# Mutating a minibinder against very short patch repair endonuclease

How can a small helical protein cover a surface that is both oily and polar? This site on very short patch repair endonuclease sets aromatic rings beside hydrogen-bonding groups and positively charged side chains. Burying the rings is generally favorable, but burying a polar group carries a cost unless a new partner replaces the water it loses.

Target sequence: MSRVSQKHTEPEIIVRRFLFLNGFRYRINYKKLPGSPDIVLPKFKTVIFVHGCFWHGHKNCKLAKRPSTNTSYWYKKIDENIKRDKRKAKEINKLGWKILTIWQCQIQSKIKSEKRLSLLLKQLREYSNKVKAYEKI

Starting minibinder, 78 residues: SPEKLIEALEKLVEKYPFSEEEKEAVIDLVMDIMSGGDDFSRYAKRFSSEEAKENARKVLKELAEMGFSKQYLEVLEQ

Backbone model:
Amino acid sequence: MSRVSQKHTEPEIIVRRFLFLNGFRYRINYKKLPGSPDIVLPKFKTVIFVHGCFWHGHKNCKLAKRPSTNTSYWYKKIDENIKRDKRKAKEINKLGWKILTIWQCQIQSKIKSEKRLSLLLKQLREYSNKVKAYEKI
Amino acid sequence: SPEKLIEALEKLVEKYPFSEEEKEAVIDLVMDIMSGGDDFSRYAKRFSSEEAKENARKVLKELAEMGFSKQYLEVLEQ
């Protein structure tokens, strides 16, 4: 299958490929943390959640519009997801890990993904500088 | 295509003889996988029999065959 990458590959795969191409060592299925974070960078003490906008209820987002059928039921399911996301974040923060979130809408096009992923690199590099300063103390 | 996944999932949970609690377990499982989960066993105790678990696996297989995500198949390979 020579055309794997361009069939609307899952947002998580896009982020993982970007990290790999930029020389970052990441883990998936990292059992040392609660909440099953999508991507873990232990060197940076950082987790990345890659959220589908609809399923994680991205606020003020076109991709997170409510479904047209069984709306009451699916609103409840999405609300349960949002509450679970908040609990996961609290647990991970208590362990001293930084959380970065990448939303589906931020990587739905080549132009948007280039912008968002460039910011991701900046965020990771800024964290590395802070860790070095902290370690000197 | 979230609306199409919802439509397909609503039909698939009625296709097999699930209890209402088992239908909820299938829906929760599918949503967990959509969020990057890969642990079918976390849901296994919510199914009353091996037949019910196998029917849940059939739902995941059908969703993958419909093109929603290959991750549904990857979960089954465990």

All structures and outcomes here are computed predictions, with no experimental measurement behind them. Each variant is made from the running best, initially the starting design, and compared with it. Mutated residues always belong to the binder.

## Isoleucine 6 to phenylalanine, glycine 36 to aspartate

Q: What do a ring in helix 1 and an acid in a loop do together?

A: The variant ranks far lower and cannot be placed reliably on the target. Ile6 sits against target Phe54, Trp55, Pro67 and Trp74, while Gly36 only grazes target Asp38. The ring may be too bulky, but the two effects cannot be separated.

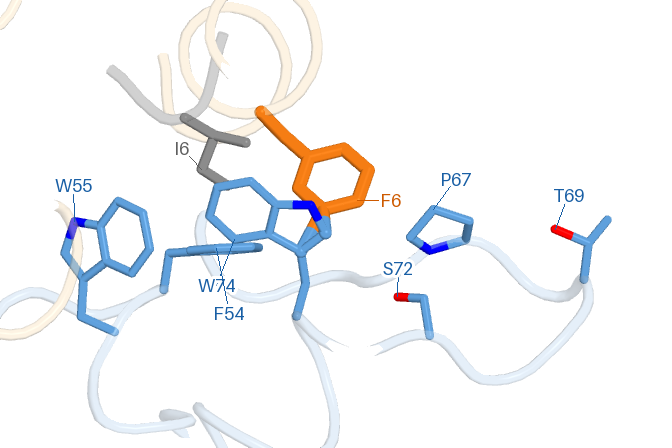
Isoleucine 6 to phenylalanine, with the old side chain gray, the new one orange and target residues, including Phe54, Trp55 and Trp74, blue. Throughout, dashed lines are the polar contacts of just the one model drawn; a bond that most other predictions lack is treated as absent in the text.

## Isoleucine 6 to arginine

Q: How does a positive charge fare at position 6?

A: It scores far below the running best, with no dependable pose. Arginine probably cannot fill isoleucine's place among the target's rings without burying its charge.

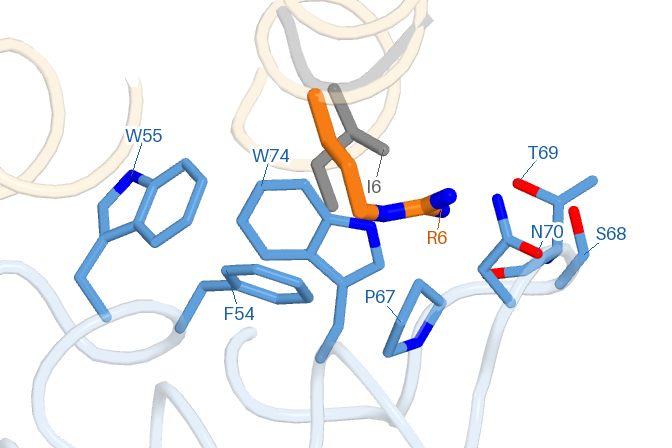
Isoleucine 6 to arginine, overlaid on the earlier pose near target Phe54, Trp55 and Trp74.

## Glutamate 10 to threonine

Q: What happens when this helix 1 acid becomes threonine?

A: The modelled interface deteriorates sharply, and the binder's placement becomes uncertain. Glu10 hydrogen-bonds to target Asn70 and Trp74, and threonine is likely too short to reach both.

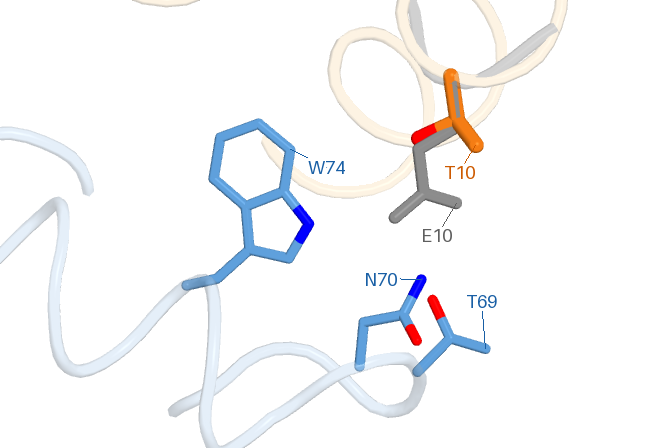
Glutamate 10 to threonine, overlaid on the earlier pose near target Asn70 and Trp74.

## Serine 35 to arginine

Q: What does arginine do at this helix 2 position?

A: It ranks about the same and is not kept. The binder shifts, trading Ser35's hydrogen bond to target His56 for one from Arg35 to target Asn81. Arg35 lies near the like charge of target Arg84, while binder Asp28 moves away from target Glu80, so gains and costs may cancel.

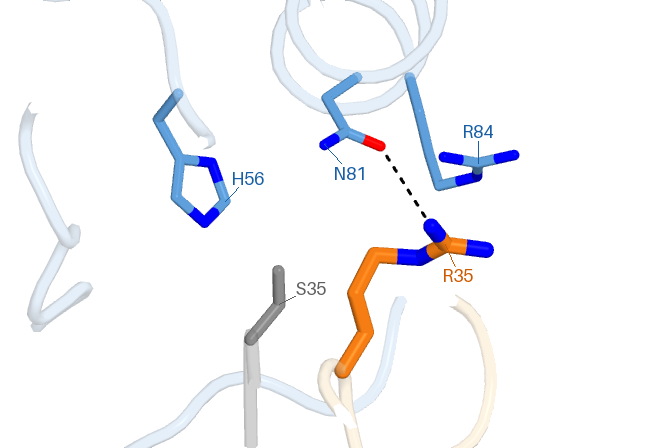
Serine 35 to arginine, with target His56, Asn81 and Arg84.

## Proline 2 to alanine, methionine 31 to phenylalanine

Q: How does alanine in helix 1 combine with phenylalanine in helix 2?

A: The pair ranks far worse. Originally Pro2 rests on target Phe54, and Met31 on target Trp55 and Lys77. The variant gives no trustworthy pose, and neither mutation can be blamed alone.

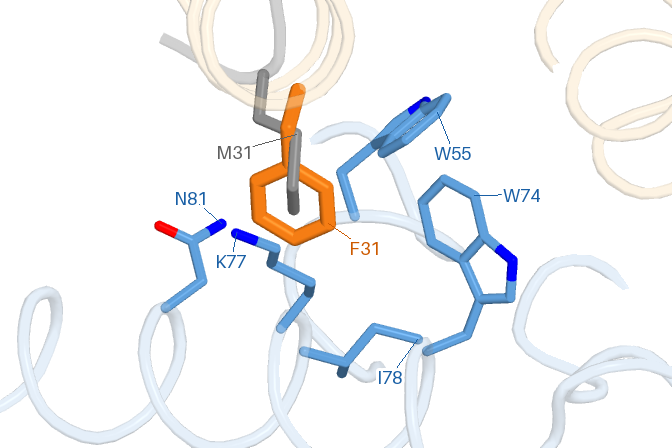
Methionine 31 to phenylalanine, with target Trp55, Trp74 and Lys77.

## Leucine 5 to arginine

Q: What follows when this helix 1 leucine becomes arginine?

A: The design ranks far lower, without a well-defined pose. Leu5 lies against target Trp55, and a charged side chain is probably a poorer cover for that ring.

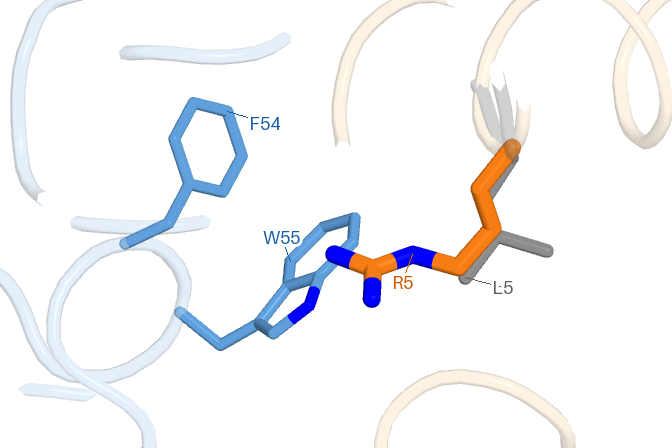
Leucine 5 to arginine, overlaid on the earlier pose near target Phe54 and Trp55.

## Glutamate 10 to aspartate

Q: How does a shorter acid compare at position 10?

A: It scores below the running best, and its placement is unreliable. Aspartate keeps the charge but loses a methylene, suggesting that the bonds to target Asn70 and Trp74 depend on reach.

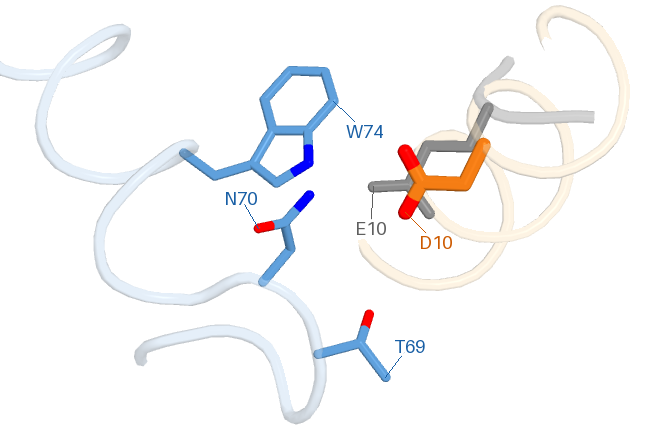
Glutamate 10 to aspartate, with target Thr69, Asn70 and Trp74.

## Isoleucine 27 to leucine

Q: What does swapping isoleucine for its isomer do in helix 2?

A: The variant ranks worse. Ile27 lies against target Tyr73, Trp74 and Lys77. Leucine is similarly oily but branches differently, so shape may matter, although the new pose is too uncertain to show how.

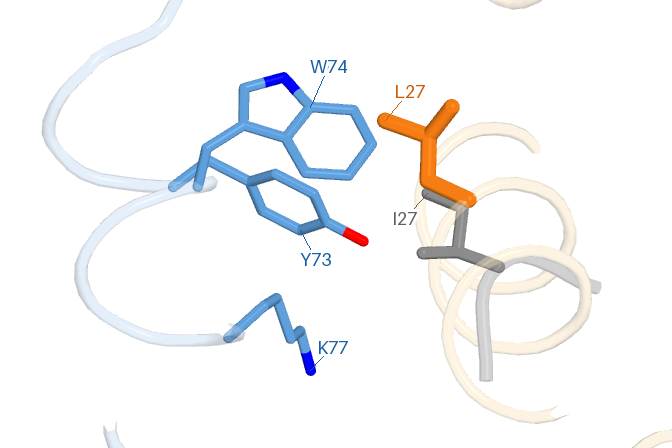
Isoleucine 27 to leucine, with target Tyr73, Trp74 and Lys77.

## Leucine 9 to isoleucine

Q: What does the reverse swap do in helix 1?

A: The ranking is essentially unchanged, and Leu9 stays. Leucine only brushes target Trp74, whereas isoleucine settles against it in a shifted pose. The closer contact brings no clear advantage.

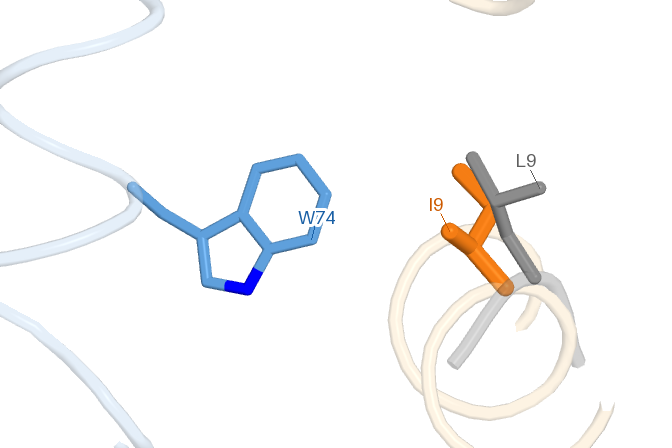
Leucine 9 to isoleucine, with target Trp74.

## Methionine 31 to phenylalanine, glutamine 71 to glutamate

Q: How does Phe31 fare alongside an acid in helix 5?

A: The pair scores about level with the running best and is not kept. Phe31 retains methionine's contacts with target Trp55 and Lys77 and adds Trp74, Ile78 and Asn81, while Glu71 skims target Arg3 and Gln6. The binder shifts, gaining hydrogen bonds to target His56 and Ser36, but its Ile6 leaves target Trp55. These changes may offset one another.

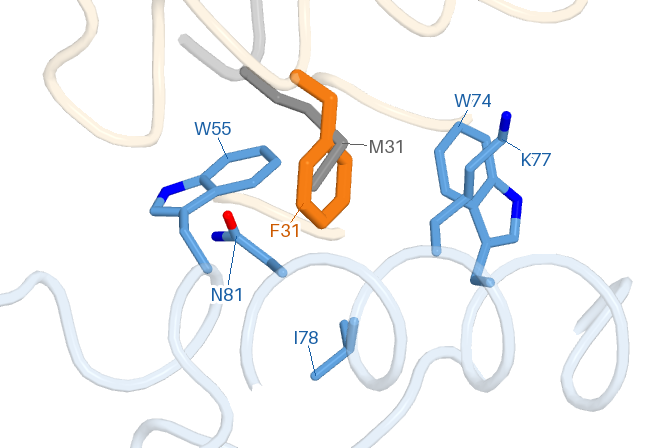
Methionine 31 to phenylalanine, with target Trp55, Trp74, Lys77, Ile78 and Asn81.

## Glutamate 24 to alanine

Q: What happens when this helix 2 acid becomes alanine?

A: The modelled interface deteriorates greatly, leaving no reliable pose. Glu24 lies against target Tyr73, hydrogen-bonds to it and forms a salt bridge with target Lys77. Alanine lacks both the reach and the polar tip, which plausibly explains the drop.

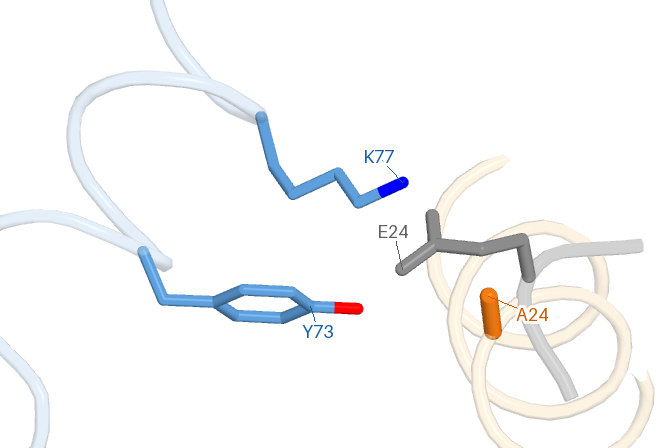
Glutamate 24 to alanine, with target Tyr73 and Lys77.

## Proline 2 to leucine, glutamate 24 to valine

Q: How do two branched, nonpolar side chains fare here?

A: They rank far lower, and the binder's position is unresolved. Pro2's fit against target Phe54 may be disturbed, and valine cannot reproduce Glu24's polar contacts. This agrees with the alanine result at position 24 but isolates neither mutation.

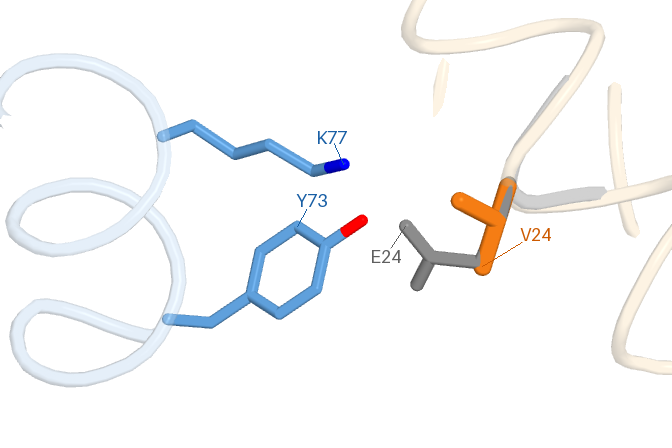
Glutamate 24 to valine, overlaid on the earlier pose near target Tyr73 and Lys77.

## Methionine 34 to glutamine

Q: What does an amide do at this helix 2 position?

A: The variant ranks higher and becomes the running best. Like Met34, Gln34 rests against target Trp55, but it also hydrogen-bonds to that residue. The gain likely comes from adding a polar partner while preserving the packing.

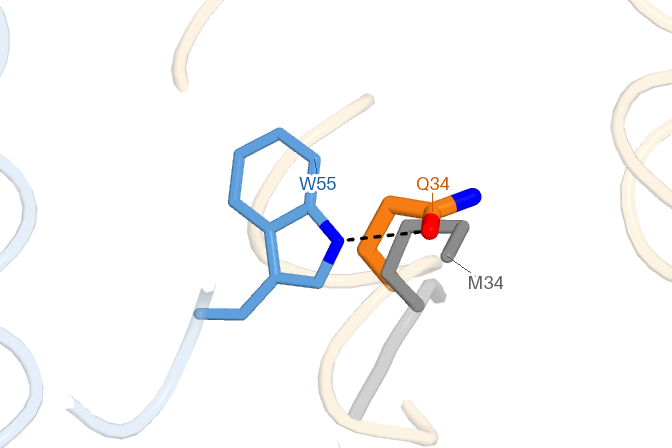
Methionine 34 to glutamine, with target Trp55.

## Glutamate 7 to phenylalanine, isoleucine 27 to arginine

Q: How does a ring in helix 1 combine with arginine in helix 2?

A: The modelled interface improves, and both mutations join Gln34. Glu7 has no steady contact, and Phe7 only grazes target Thr69. Arg27 keeps isoleucine's contacts with target Tyr73 and Trp74, perhaps because its long stem and flat, charged tip suit aromatic rings.

The pose shifts, bringing binder Leu9 against target Trp74 and binder Glu10 against target Thr69 and Asn70. Binder Glu24 loses its hydrogen bond and salt bridge, and binder Ser69 loses a hydrogen bond to target Glu10. Neither mutation can be credited alone.

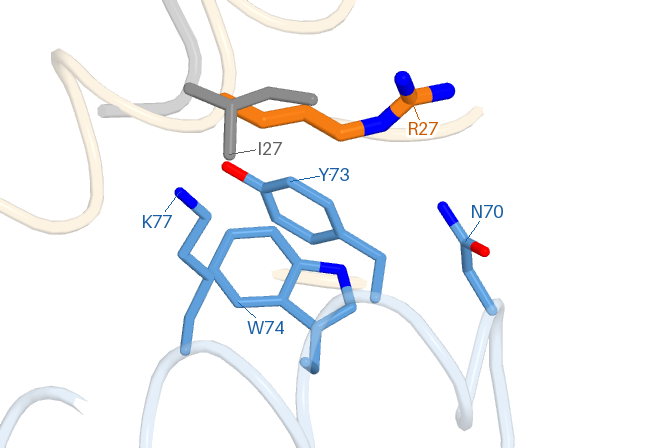
Isoleucine 27 to arginine, with target Asn70, Tyr73, Trp74 and Lys77.

## Methionine 31 to phenylalanine

Q: What does Phe31 do as the only change to this running best?

A: It ranks better and is carried forward. Met31 by now touches target Trp55, Trp74, Lys77, Ile78 and Asn81, and Phe31 meets the same residues. A rigid, broader ring may fill the space more fully, outweighing the lost hydrogen bond from binder Ser35 to target Asn81. The earlier pairs containing Phe31 bring no gain, so context appears to matter.

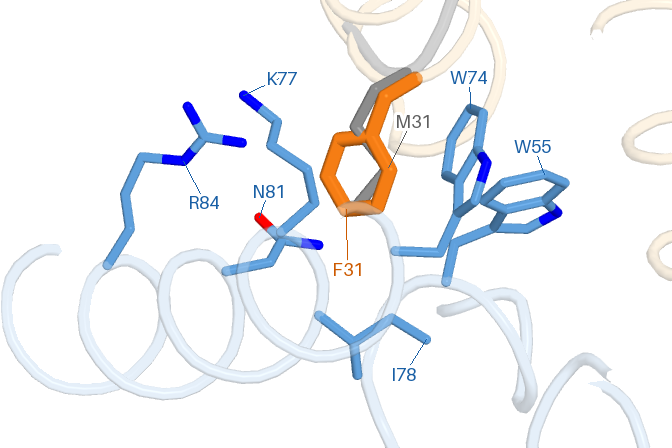
Methionine 31 to phenylalanine, among target Trp55, Trp74, Lys77, Ile78 and Asn81.

## Glutamate 10 to tryptophan, glutamine 34 to phenylalanine

Q: What happens when both polar side chains become aromatic?

A: The variant scores far below the running best. Trp10 lies against target Asn70, Tyr73 and Trp74, and Phe34 against target Trp55, but the hydrogen bonds from both positions disappear. Binder Pro2 and Ile6 also lose target Trp55, and binder Leu9 loses target Trp74. The added rings apparently cannot make up for these losses.

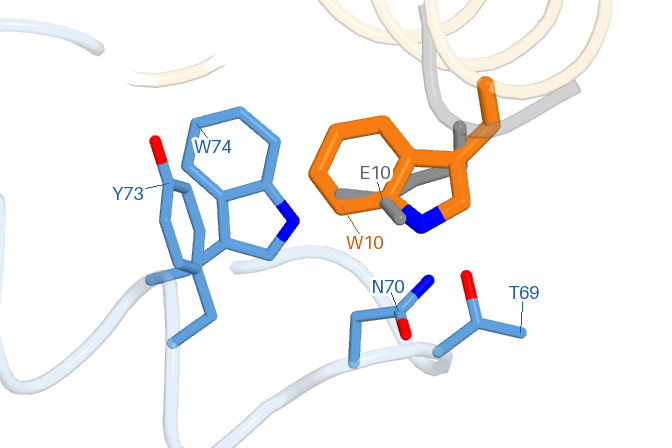
Glutamate 10 to tryptophan, with target Asn70, Tyr73 and Trp74.

## Phenylalanine 7 to lysine

Q: How does lysine compare with the ring at position 7?

A: The two rank about equally, and Phe7 stays. Phenylalanine brushes target Thr69, lysine brushes target Ser68 and Thr69, and binder Asp38 loses its hydrogen bond to target Ser36. Position 7 seems not to need a ring.

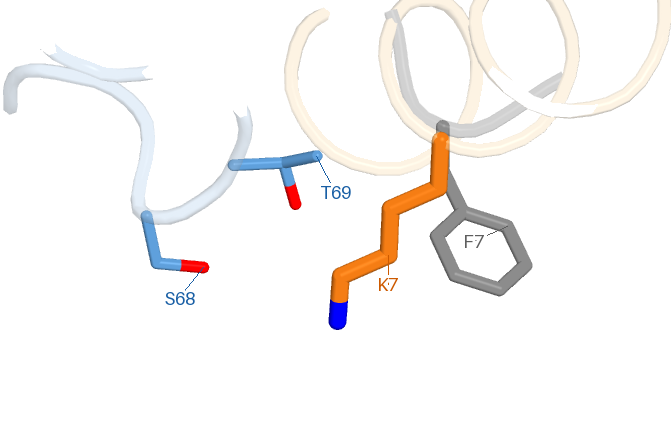
Phenylalanine 7 to lysine, with target Ser68 and Thr69.

## Phenylalanine 7 to leucine, phenylalanine 31 to leucine

Q: What follows when both rings become leucine?

A: The design ranks far worse. Leu7 sits more firmly on target Thr69, but Leu31 no longer reaches target Ile78 and Asn81. As the pose shifts, binder Leu5 and Gln34 stop packing against target Trp55, and binder Ser35 loses its backbone hydrogen bond to target His56. Since position 7 tolerates lysine, position 31 is the likelier cause, though it is not isolated.

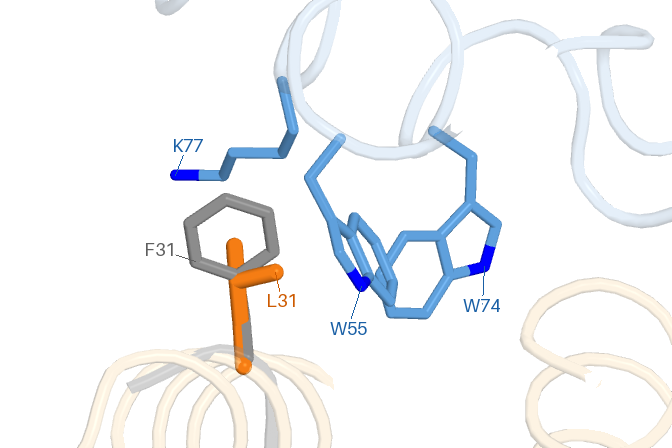
Phenylalanine 31 to leucine, with the old binder overlaid on the new pose near target Trp55, Trp74 and Lys77.

## Lysine 61 to leucine

Q: What does a nonpolar side chain do here in helix 4?

A: The ranking holds about steady, and Lys61 stays. Neither side chain makes lasting contact with the target, which probably explains the result. Binder Asp38 again loses its bond to target Ser36 without evident cost.

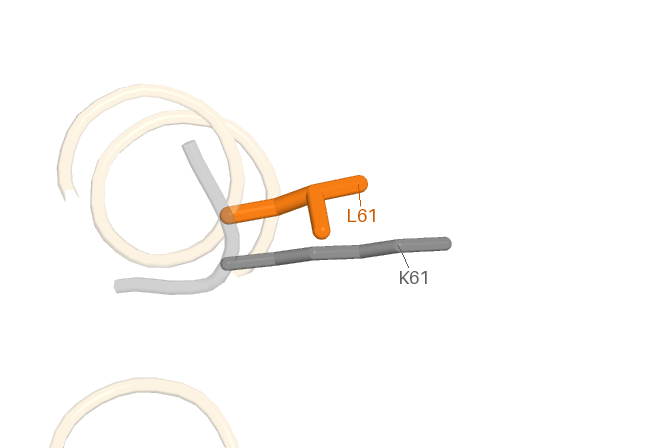
Lysine 61 to leucine, with no target residue near enough to draw.

## The overall best design

The best design combines glutamate 7 to phenylalanine, isoleucine 27 to arginine, methionine 31 to phenylalanine and methionine 34 to glutamine. It ranks far higher than the start, and its interface is predicted with confidence.

Final sequence: SPEKLIFALEKLVEKYPFSEEEKEAVRDLVFDIQSGGDDFSRYAKRFSSEEAKENARKVLKELAEMGFSKQYLEVLEQ

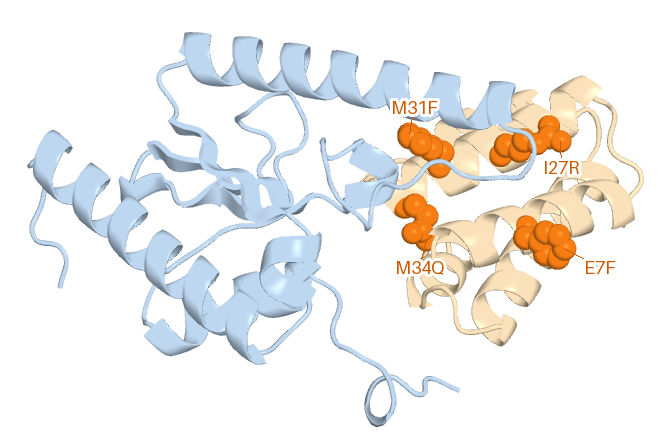
The final complex, with the target pale blue, the binder pale orange and side chains that differ from the start as orange spheres.

## What this target wants from a binder

The predictions favor two helices covering target Phe54, Trp55, Tyr73 and Trp74. On binder helix 1, Pro2, Leu5, Ile6 and Leu9 supply nonpolar packing, while Glu10 has the length to hydrogen-bond to target Asn70 and Trp74.

On binder helix 2, they favor phenylalanine at 31, in the company of the other retained mutations, and glutamine at 34, which both packs and hydrogen-bonds. Arginine at 27, tested only with a second mutation, fits against target Tyr73 and Trp74. Binder Glu24 is worth keeping beside target Tyr73, although its salt bridge is absent from the best design. Binder Glu3, Asp28 and Ser35 add polar contacts with target Ser68, Lys77 and His56, respectively.

The predictions disfavor arginine at binder positions 5 and 6, shorter side chains at 10 and 24, and leucine at 27. Paired mutations also caution against leucine at 31 and against trading the hydrogen bonds at 10 and 34 for aromatic bulk. Positions 7 and 61 appear to leave more freedom.